# Mutating a minibinder against a bacterial universal stress protein

The target was a bacterial universal stress protein, possibly a single domain of it.

Target sequence: MIIVVGADGSDRSIVALRRAIQFADAWGAQLHVVHVMHIPSSLLGALSQVPTDLASLEQAQRQMVWNVIDPVIEGAPMDMERVDLDGYPADAIVEYAKKVKADLIVVGSRGRGELAALVLGSTSHRIVHISPCDVLVVKAPFE

Starting design, a 65-residue minibinder: NYEDRIPIIRVYIVGKYYYDIYPPADYKYDDGIERFDIVQYELDGTEKRIVKNATLDDIVEILRQ

Predicted complex (target, then binder):
């Protein structure tokens, strides 16, 4: 059994990640922790007008995200796969889940920078629509 | 960190500053124009400047300074 969890380093994604760890432990599943590096193409175009090394900037950004994720998955009792992808988050996650024949995709209700007023963020909504397998949308606890 | 968020990207200006680029914390305009918040830091992490709801042209101008 393979569980794919999307993680972008946001608080909501960390809640989803902790829930995915609980399910993977309970079911004896492998857990694939998937981060998608996504810079809007318009912003990439703007950054290309400035003398920067985009590859180095992307690598540093990936490191910042994994620095948040790694303490959460450290010591988890199951087989773990750390996966870095590029592209649109929903499409990249679903394509990866198809490739590994995942049984479940776990995501937070909202991602990085999404409006708190939304019940379901754009990434999670799209994953539910296009996923080849069951999707668990993990909601935040009540305040 | 700016509003306890991880930036979309961090841009270093060698030996001087780095900039964190975010989605807007608070959308000020409803004009369909893509906007970002950009925060300038000294290399030691001291916040120097915040520009909220910057356009792509504003970002290029800021980064070229």
């Amino acid at each position: 059994m393979i569980i794919v969890v999307g993680a972008d380093g946001s608080d909501r994604s960390i809640v989803a990640l902790r829930r995915a760890i609980q399910f993977a432990d309970a079911w004896g599943a492998q857990l694939h922790v998937v981060h998608v590096m996504h810079i809007p193409s318009s912003l990439l175009g703007a950054l290309s007008q400035v003398p920067t090394d985009l590859a180095s900037l992307e690598q540093a950004q990936r490191q910042m995200v994994w620095n948040v994720i790694d303490p959460v998955i450290e010591g988890a009792p199951m087989d773990m796969e750390r996966v870095d992808l590029d592209g649109y988050p929903a499409d990249a996650i679903v394509e990866y889940a198809k490739k590994v024949k995942a049984d479940l995709i776990v995501v937070g209700s909202r991602g990085r920078g999404e409006l708190a007023a939304l019940v379901l963020g754009s990434t999670s909504h799209r994953i539910v629509h296009i996923s080849p397998c069951d999707v668990l949308v993990v909601k935040a606890p009540f305040e | 960190n700016y509003e306890d968020r991880i930036p979309i990207i961090r841009v270093y200006i060698v030996g001087k500053y780095y900039y964190d680029i975010y989605p807007p914390a608070d959308y000020k305009y409803d004009d369909g124009i893509e906007r970002f918040d950009i925060v300038q830091y000294e290399l030691d992490g001291t916040e120097k400047r915040i520009v909220k709801n910057a356009t792509l042209d504003d970002i290029v101008e800021i980064l070229r300074q």

The site was largely nonpolar. It included target I39 in a loop, the helical residues S42, L43, A46 and Q49, neighbouring V50, and a helical face running from L57 through Q61 and M64 to V68. The binder met it with its loops, strands and first helix.

All structures and binding effects here were computed, and none was measured experimentally. Each variant was compared with the parent sequence, meaning the best design at that point. Mutations always refer to the binder.

## I59→K

With I59→K, predicted affinity fell sharply. Isoleucine in the binder's first helix had only grazed target L43, and the lysine variant could not be placed on the target with confidence. A charge was probably hard to accommodate here, though disruption of the binder's own fold was also possible.

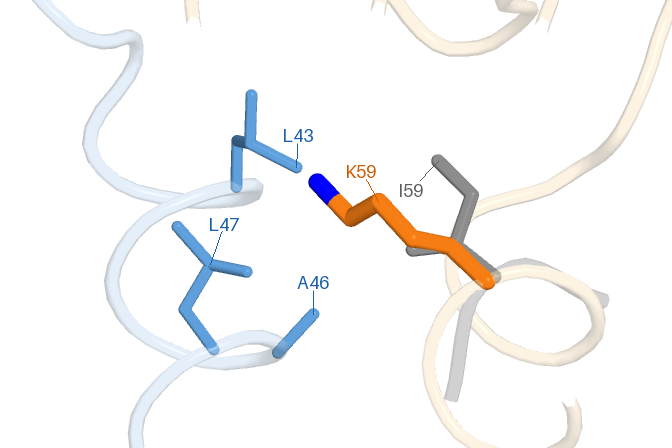
I59→K laid onto the parent's pose near target L43, A46 and L47, with the old side chain gray, the new one orange and target residues blue. Each close-up shows one of several predicted models, with close polar atoms joined by dashes; the text counts only contacts that most of the models share.

## Y27→P

Computed binding went up with Y27→P, which was carried forward. The loop tyrosine had rested against target L115, whereas proline made no lasting contact. The contacts did not explain the gain, though proline may have stiffened the loop.

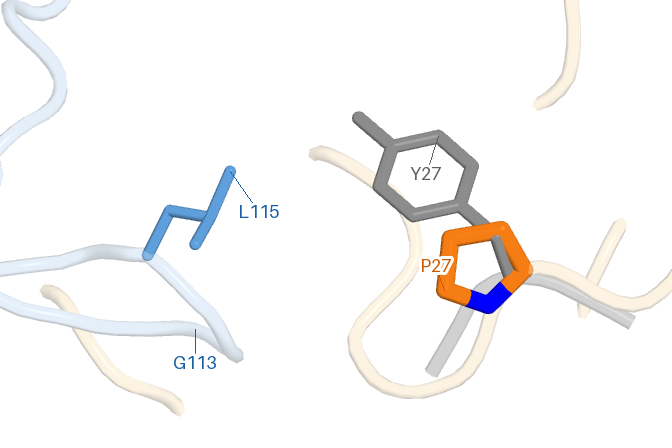
Y27→P beside target G113 and L115.

## L56→A

L56→A raised predicted affinity and joined the parent sequence. The helix leucine had packed against target S42 and L43; alanine kept only S42. Meanwhile, binder F36 reached target P40 and binder I59 settled against target L43, suggesting that the smaller side chain let its neighbours fit more closely.

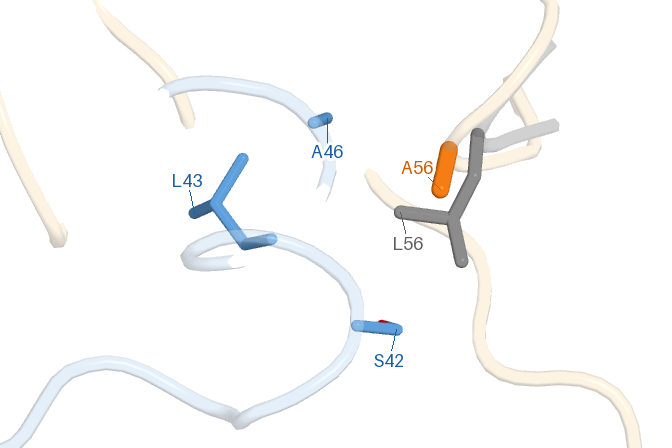
L56→A with target S42, L43 and A46.

## Y12→R + R64→M

Y12→R + R64→M left computed binding about level, and neither was kept. In the first strand, arginine brushed target T52 and L57, where tyrosine had brushed L57. In the helix, methionine traded a hydrogen bond to the backbone of target Q49 for packing on target V50 and P51, perhaps an even exchange.

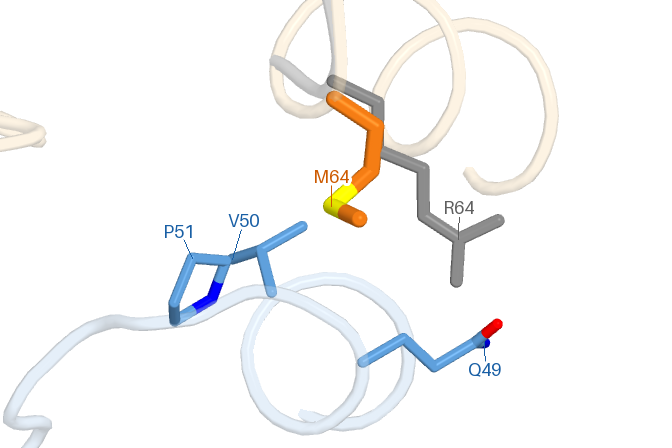
R64→M near target Q49, V50 and P51.

## Y12→P + D57→E

Predicted affinity rose with Y12→P + D57→E, and both entered the parent sequence. Proline's compact nonpolar ring packed against target L57, which tyrosine had scarcely reached, while binder V11 loosened its hold on that leucine. Binder position 57, in the helix, made no stable contact with either acid. Proline offered the more visible explanation, but the pairing left the credit unresolved.

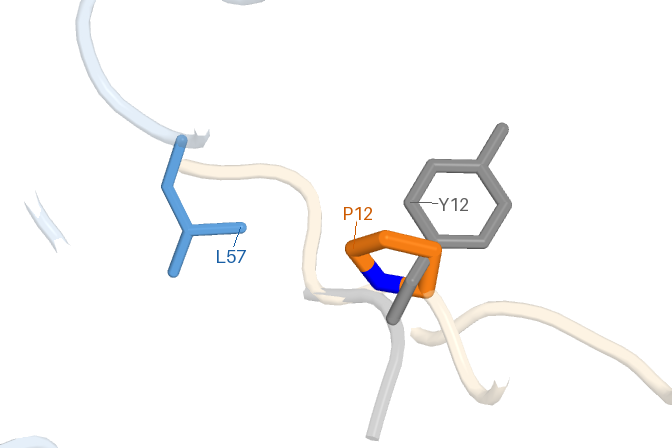
Y12→P next to target L57.

## K28→P

K28→P made no appreciable difference to computed binding and was dropped. Neither residue at this loop position engaged the target consistently, and any further stiffening brought no evident benefit.

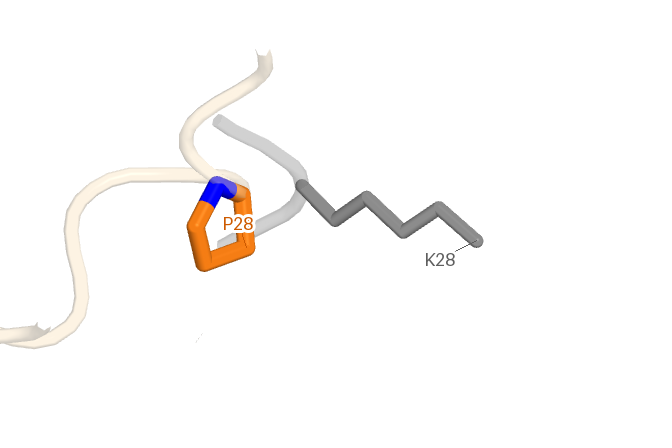
K28→P, with no target residue close enough to be drawn.

## R10→K + E34→K

Computed binding went down with R10→K + E34→K. The strand arginine had packed on target M64, but lysine only skimmed target L57 and Q61. The charge reversal at loop position 34 removed a hydrogen bond to target S42. Binder V11 regained target L57, yet binder I6 lost target M64, V65 and V68. Either mutation could have been responsible.

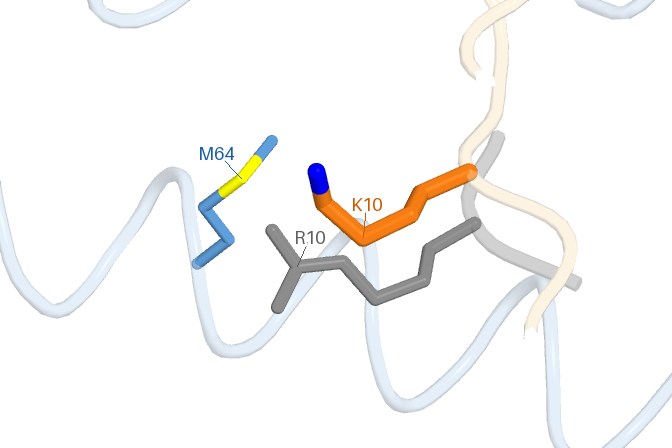
R10→K beside target M64.

## I6→E

Predicted affinity fell with I6→E. The loop isoleucine had nestled among target G9, M64, V65 and V68. Glutamate lay instead against target S10 and R112, near the like charge of target D11, with a backbone hydrogen bond to target G113.

Binder R5 and P7 also formed hydrogen bonds in that region, but P7 lost its bond to target Q61, and binder P7 and R10 both left target M64. The new polar contacts apparently could not replace the nonpolar anchor.

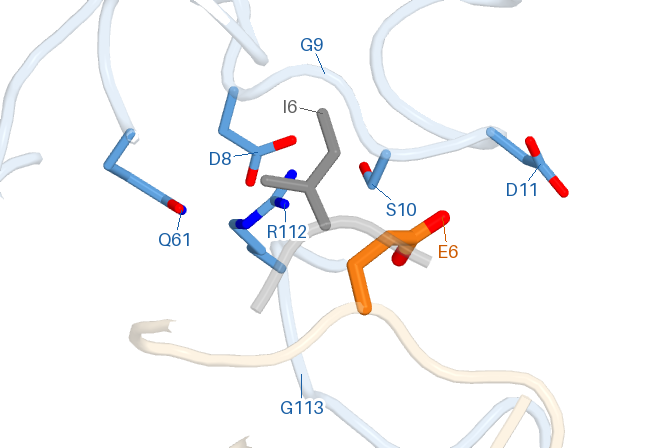
I6→E among target D8, G9, S10, D11, Q61, R112 and G113.

## R10→D

R10→D caused a large fall in predicted affinity. Aspartate only grazed target L57, the packing on target M64 disappeared, and binder I6 lost target V65. Arginine's long side chain probably supplied a surface that a short acid could not. Positive charge alone might not suffice either, since lysine had also lost that contact.

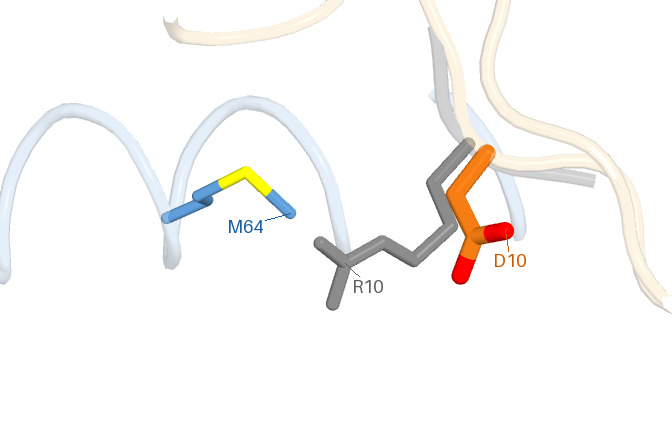
R10→D near target M64.

## P12→G

With P12→G, computed binding went down. Glycine had no side chain to take over proline's packing on target L57. That lost contact, perhaps together with a more flexible backbone, plausibly accounted for the decline.

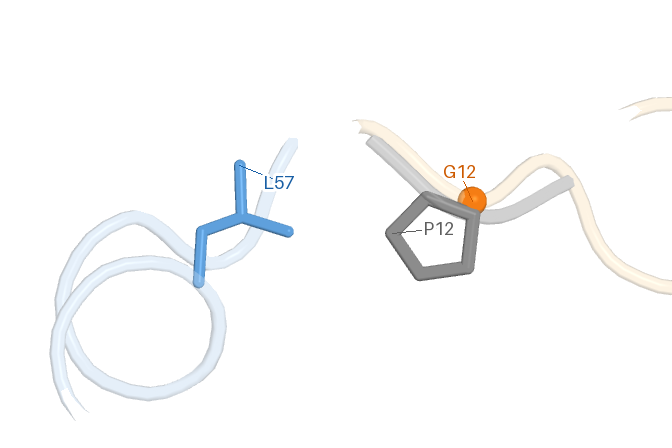
P12→G beside target L57.

## R64→L

Predicted affinity held steady with R64→L, so the parent sequence stayed. Leucine gave up the hydrogen bond to the backbone of target Q49 and leaned on target V50. As with methionine, nonpolar packing seemed an adequate substitute.

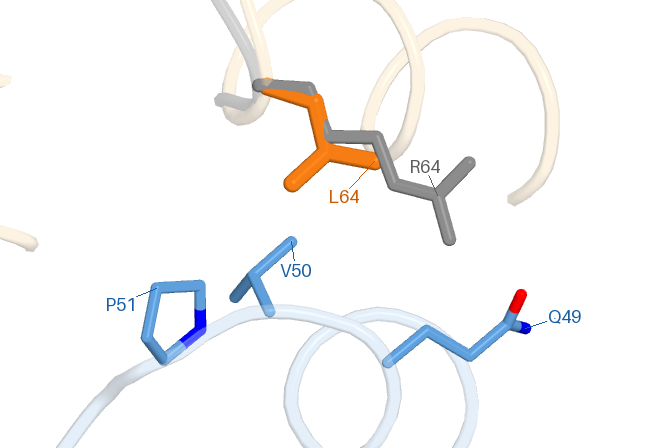
R64→L with target Q49, V50 and P51.

## R5→E

R5→E left computed binding essentially unchanged and was not retained. Neither side chain had a persistent target contact, which probably explained why this loop position tolerated a charge reversal.

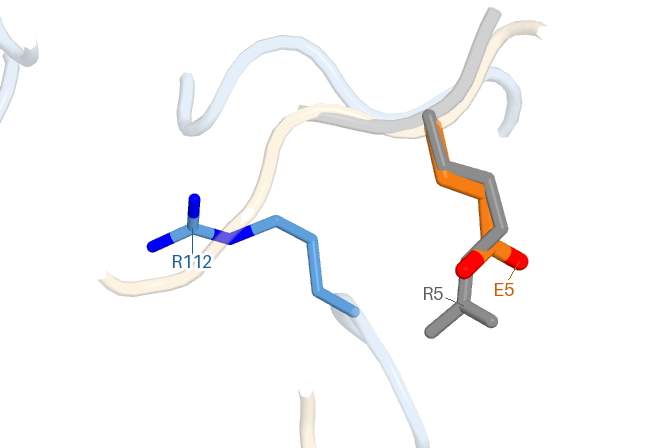
R5→E near target R112.

## P7→Y

Computed binding went down steeply with P7→Y. Tyrosine preserved the loop's backbone hydrogen bond to target Q61 and its packing on target M64, and added packing on Q61. However, binder I6 lost target V65 and V68, and binder R10 lost target M64. New contacts of binder I6 with target S10 and binder I8 with target I39 did not compensate. Proline may have shaped the loop to position its neighbours.

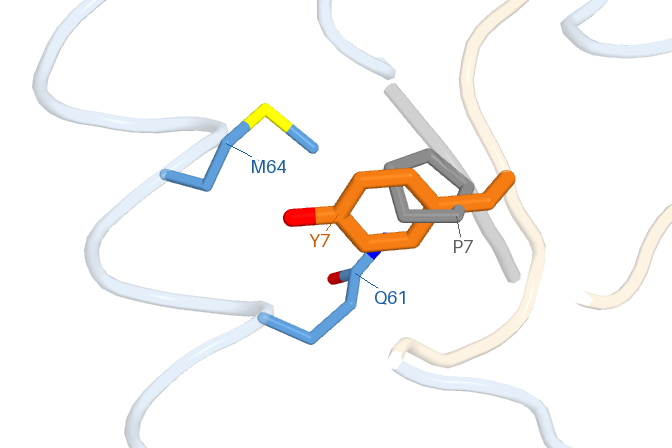
P7→Y against target Q61 and M64.

## R5→Q + V60→D

R5→Q + V60→D lowered predicted affinity. Position 5 remained out of contact. In the helix, valine had packed on target A46 and Q49, while aspartate kept only A46. Binder I8 and I21 both lost target L43, and binder R64 lost its hydrogen bond, although binder V11 reached target V50 and binder L63 reached target A46. An acid in this nonpolar patch was the likelier cause, but it was not tested alone.

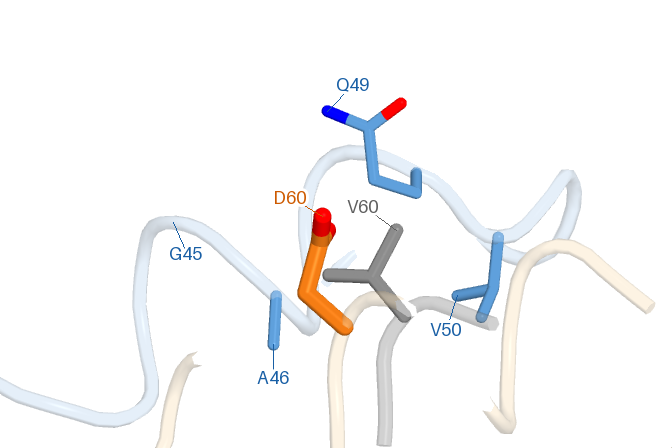
V60→D near target G45, A46, Q49 and V50.

## P7→I

A large drop in predicted affinity followed P7→I. Isoleucine retained the backbone bond to target Q61 and the contact with target M64, yet binder I6 came away from target M64, V65 and V68. Both replacements for proline had thus dislodged the adjacent residue, supporting a role in loop geometry.

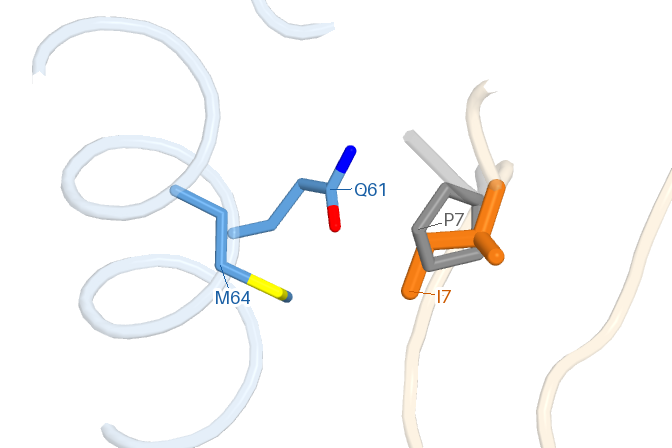
P7→I with target Q61 and M64.

## R5→L + E57→D

Computed binding hardly moved with R5→L + E57→D, and the pair was set aside. Neither position held a target contact before or after, though binder I6 lost target M64. Restoring aspartate at no evident cost hinted that glutamate had contributed little earlier, unless the two mutations offset each other.

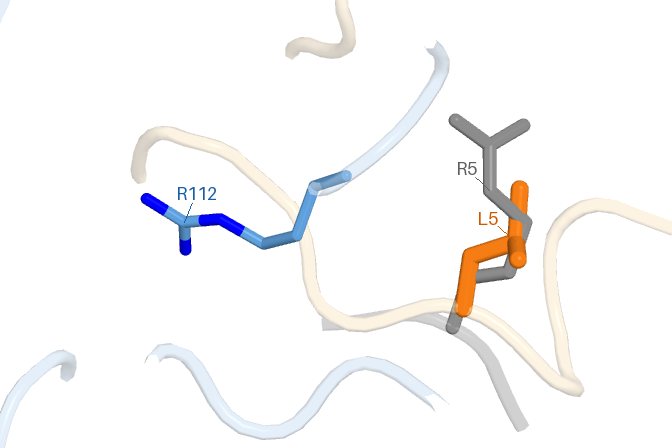
R5→L near target R112.

## V11→Y

With V11→Y, predicted affinity stayed about the same, and the parent sequence was retained. The strand valine had lightly touched target L47, T52 and L57. Tyrosine packed on target L47, V50 and P51 and hydrogen-bonded to the P51 backbone, while binder E34 reached target P40. Why this fuller interface brought no gain was unclear.

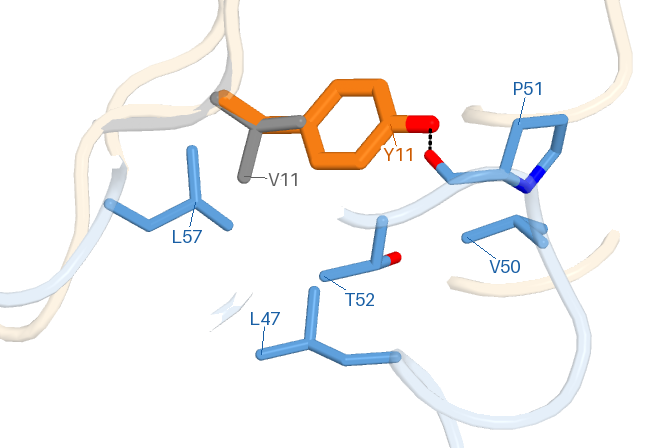
V11→Y among target L47, V50, P51, T52 and L57.

## I6→S

I6→S sent computed binding down. Like glutamate, serine left the patch formed by target G9, M64, V65 and V68, lying against target R112 with a backbone hydrogen bond to target G113. Because serine was neutral, lost nonpolar packing explained both results better than charge repulsion alone.

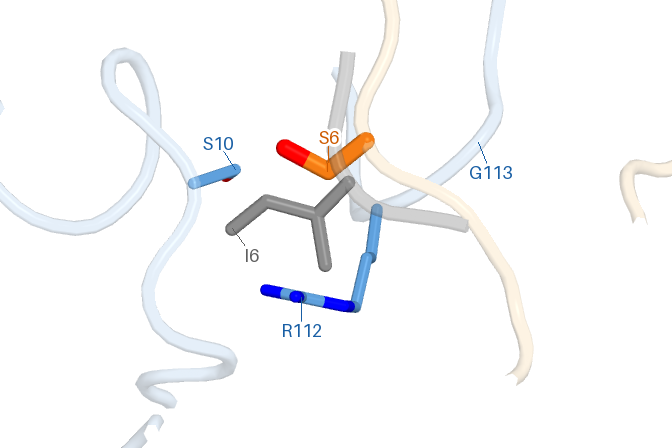
I6→S near target S10, R112 and G113, with the parent laid onto the variant's pose.

## I6→H

Predicted affinity fell with I6→H. Histidine stayed against target G9 and M64 and hydrogen-bonded to target Q61, but did not reach target V65 or V68. Binder I9 gained target Q61, while binder P7 lost target M64. The polar ring seemed a poorer match for this patch than isoleucine's branched hydrocarbon.

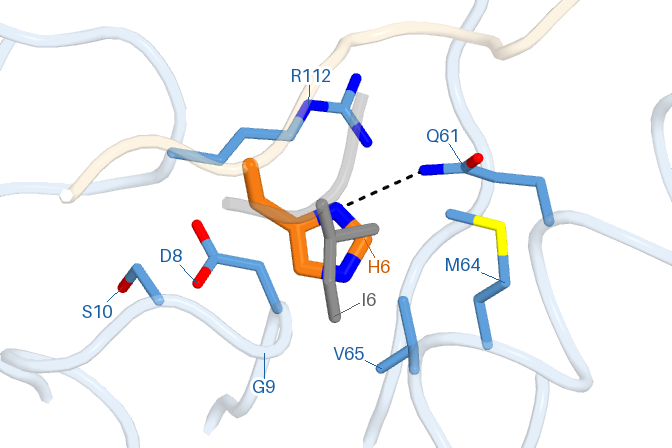
I6→H among target D8, G9, S10, Q61, M64, V65 and R112.

## The best design

The best design carried Y12→P + Y27→P + L56→A + D57→E. Its predicted affinity was far above that of the starting design, and its interface was modelled with confidence.

Final sequence: NYEDRIPIIRVPIVGKYYYDIYPPADPKYDDGIERFDIVQYELDGTEKRIVKNATAEDIVEILRQ

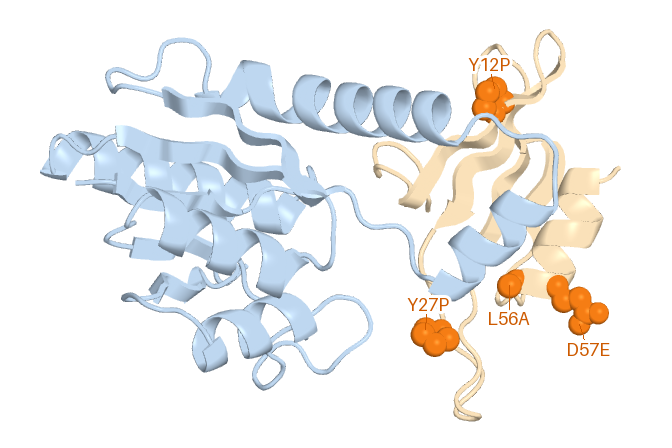
The final complex, with the target pale blue, the binder pale orange and side chains that differ from the start as orange spheres.

## What this target wants

The predictions favored a mostly nonpolar interface anchored by a well-shaped loop. Binder position 6 suited a branched hydrophobe against target G9, M64, V65 and V68, with proline at 7 apparently holding it in place. A long arginine at binder position 10 covered target M64, and proline at 12 met target L57.

Around target L43, the modelled interface used hydrophobic binder residues I8, I21, F36 and I59, with a small side chain preferred at 56. Binder I9 covered target I39, L47 and L57, binder V60 and L63 lay along target A46, Q49 and V50, and binder E34 hydrogen-bonded to target S42. Proline was favored over tyrosine at binder position 27, despite making no contact.

Binder positions 5, 11, 28 and 64 tolerated change without gain. The predictions argued against polar residues at 6, replacing proline at 7, an acid at 10, glycine at 12, lysine at 59 and, less certainly, an acid at 60. Added contacts did not reliably raise computed binding, especially when binder I6 lost its hold on the target's valines.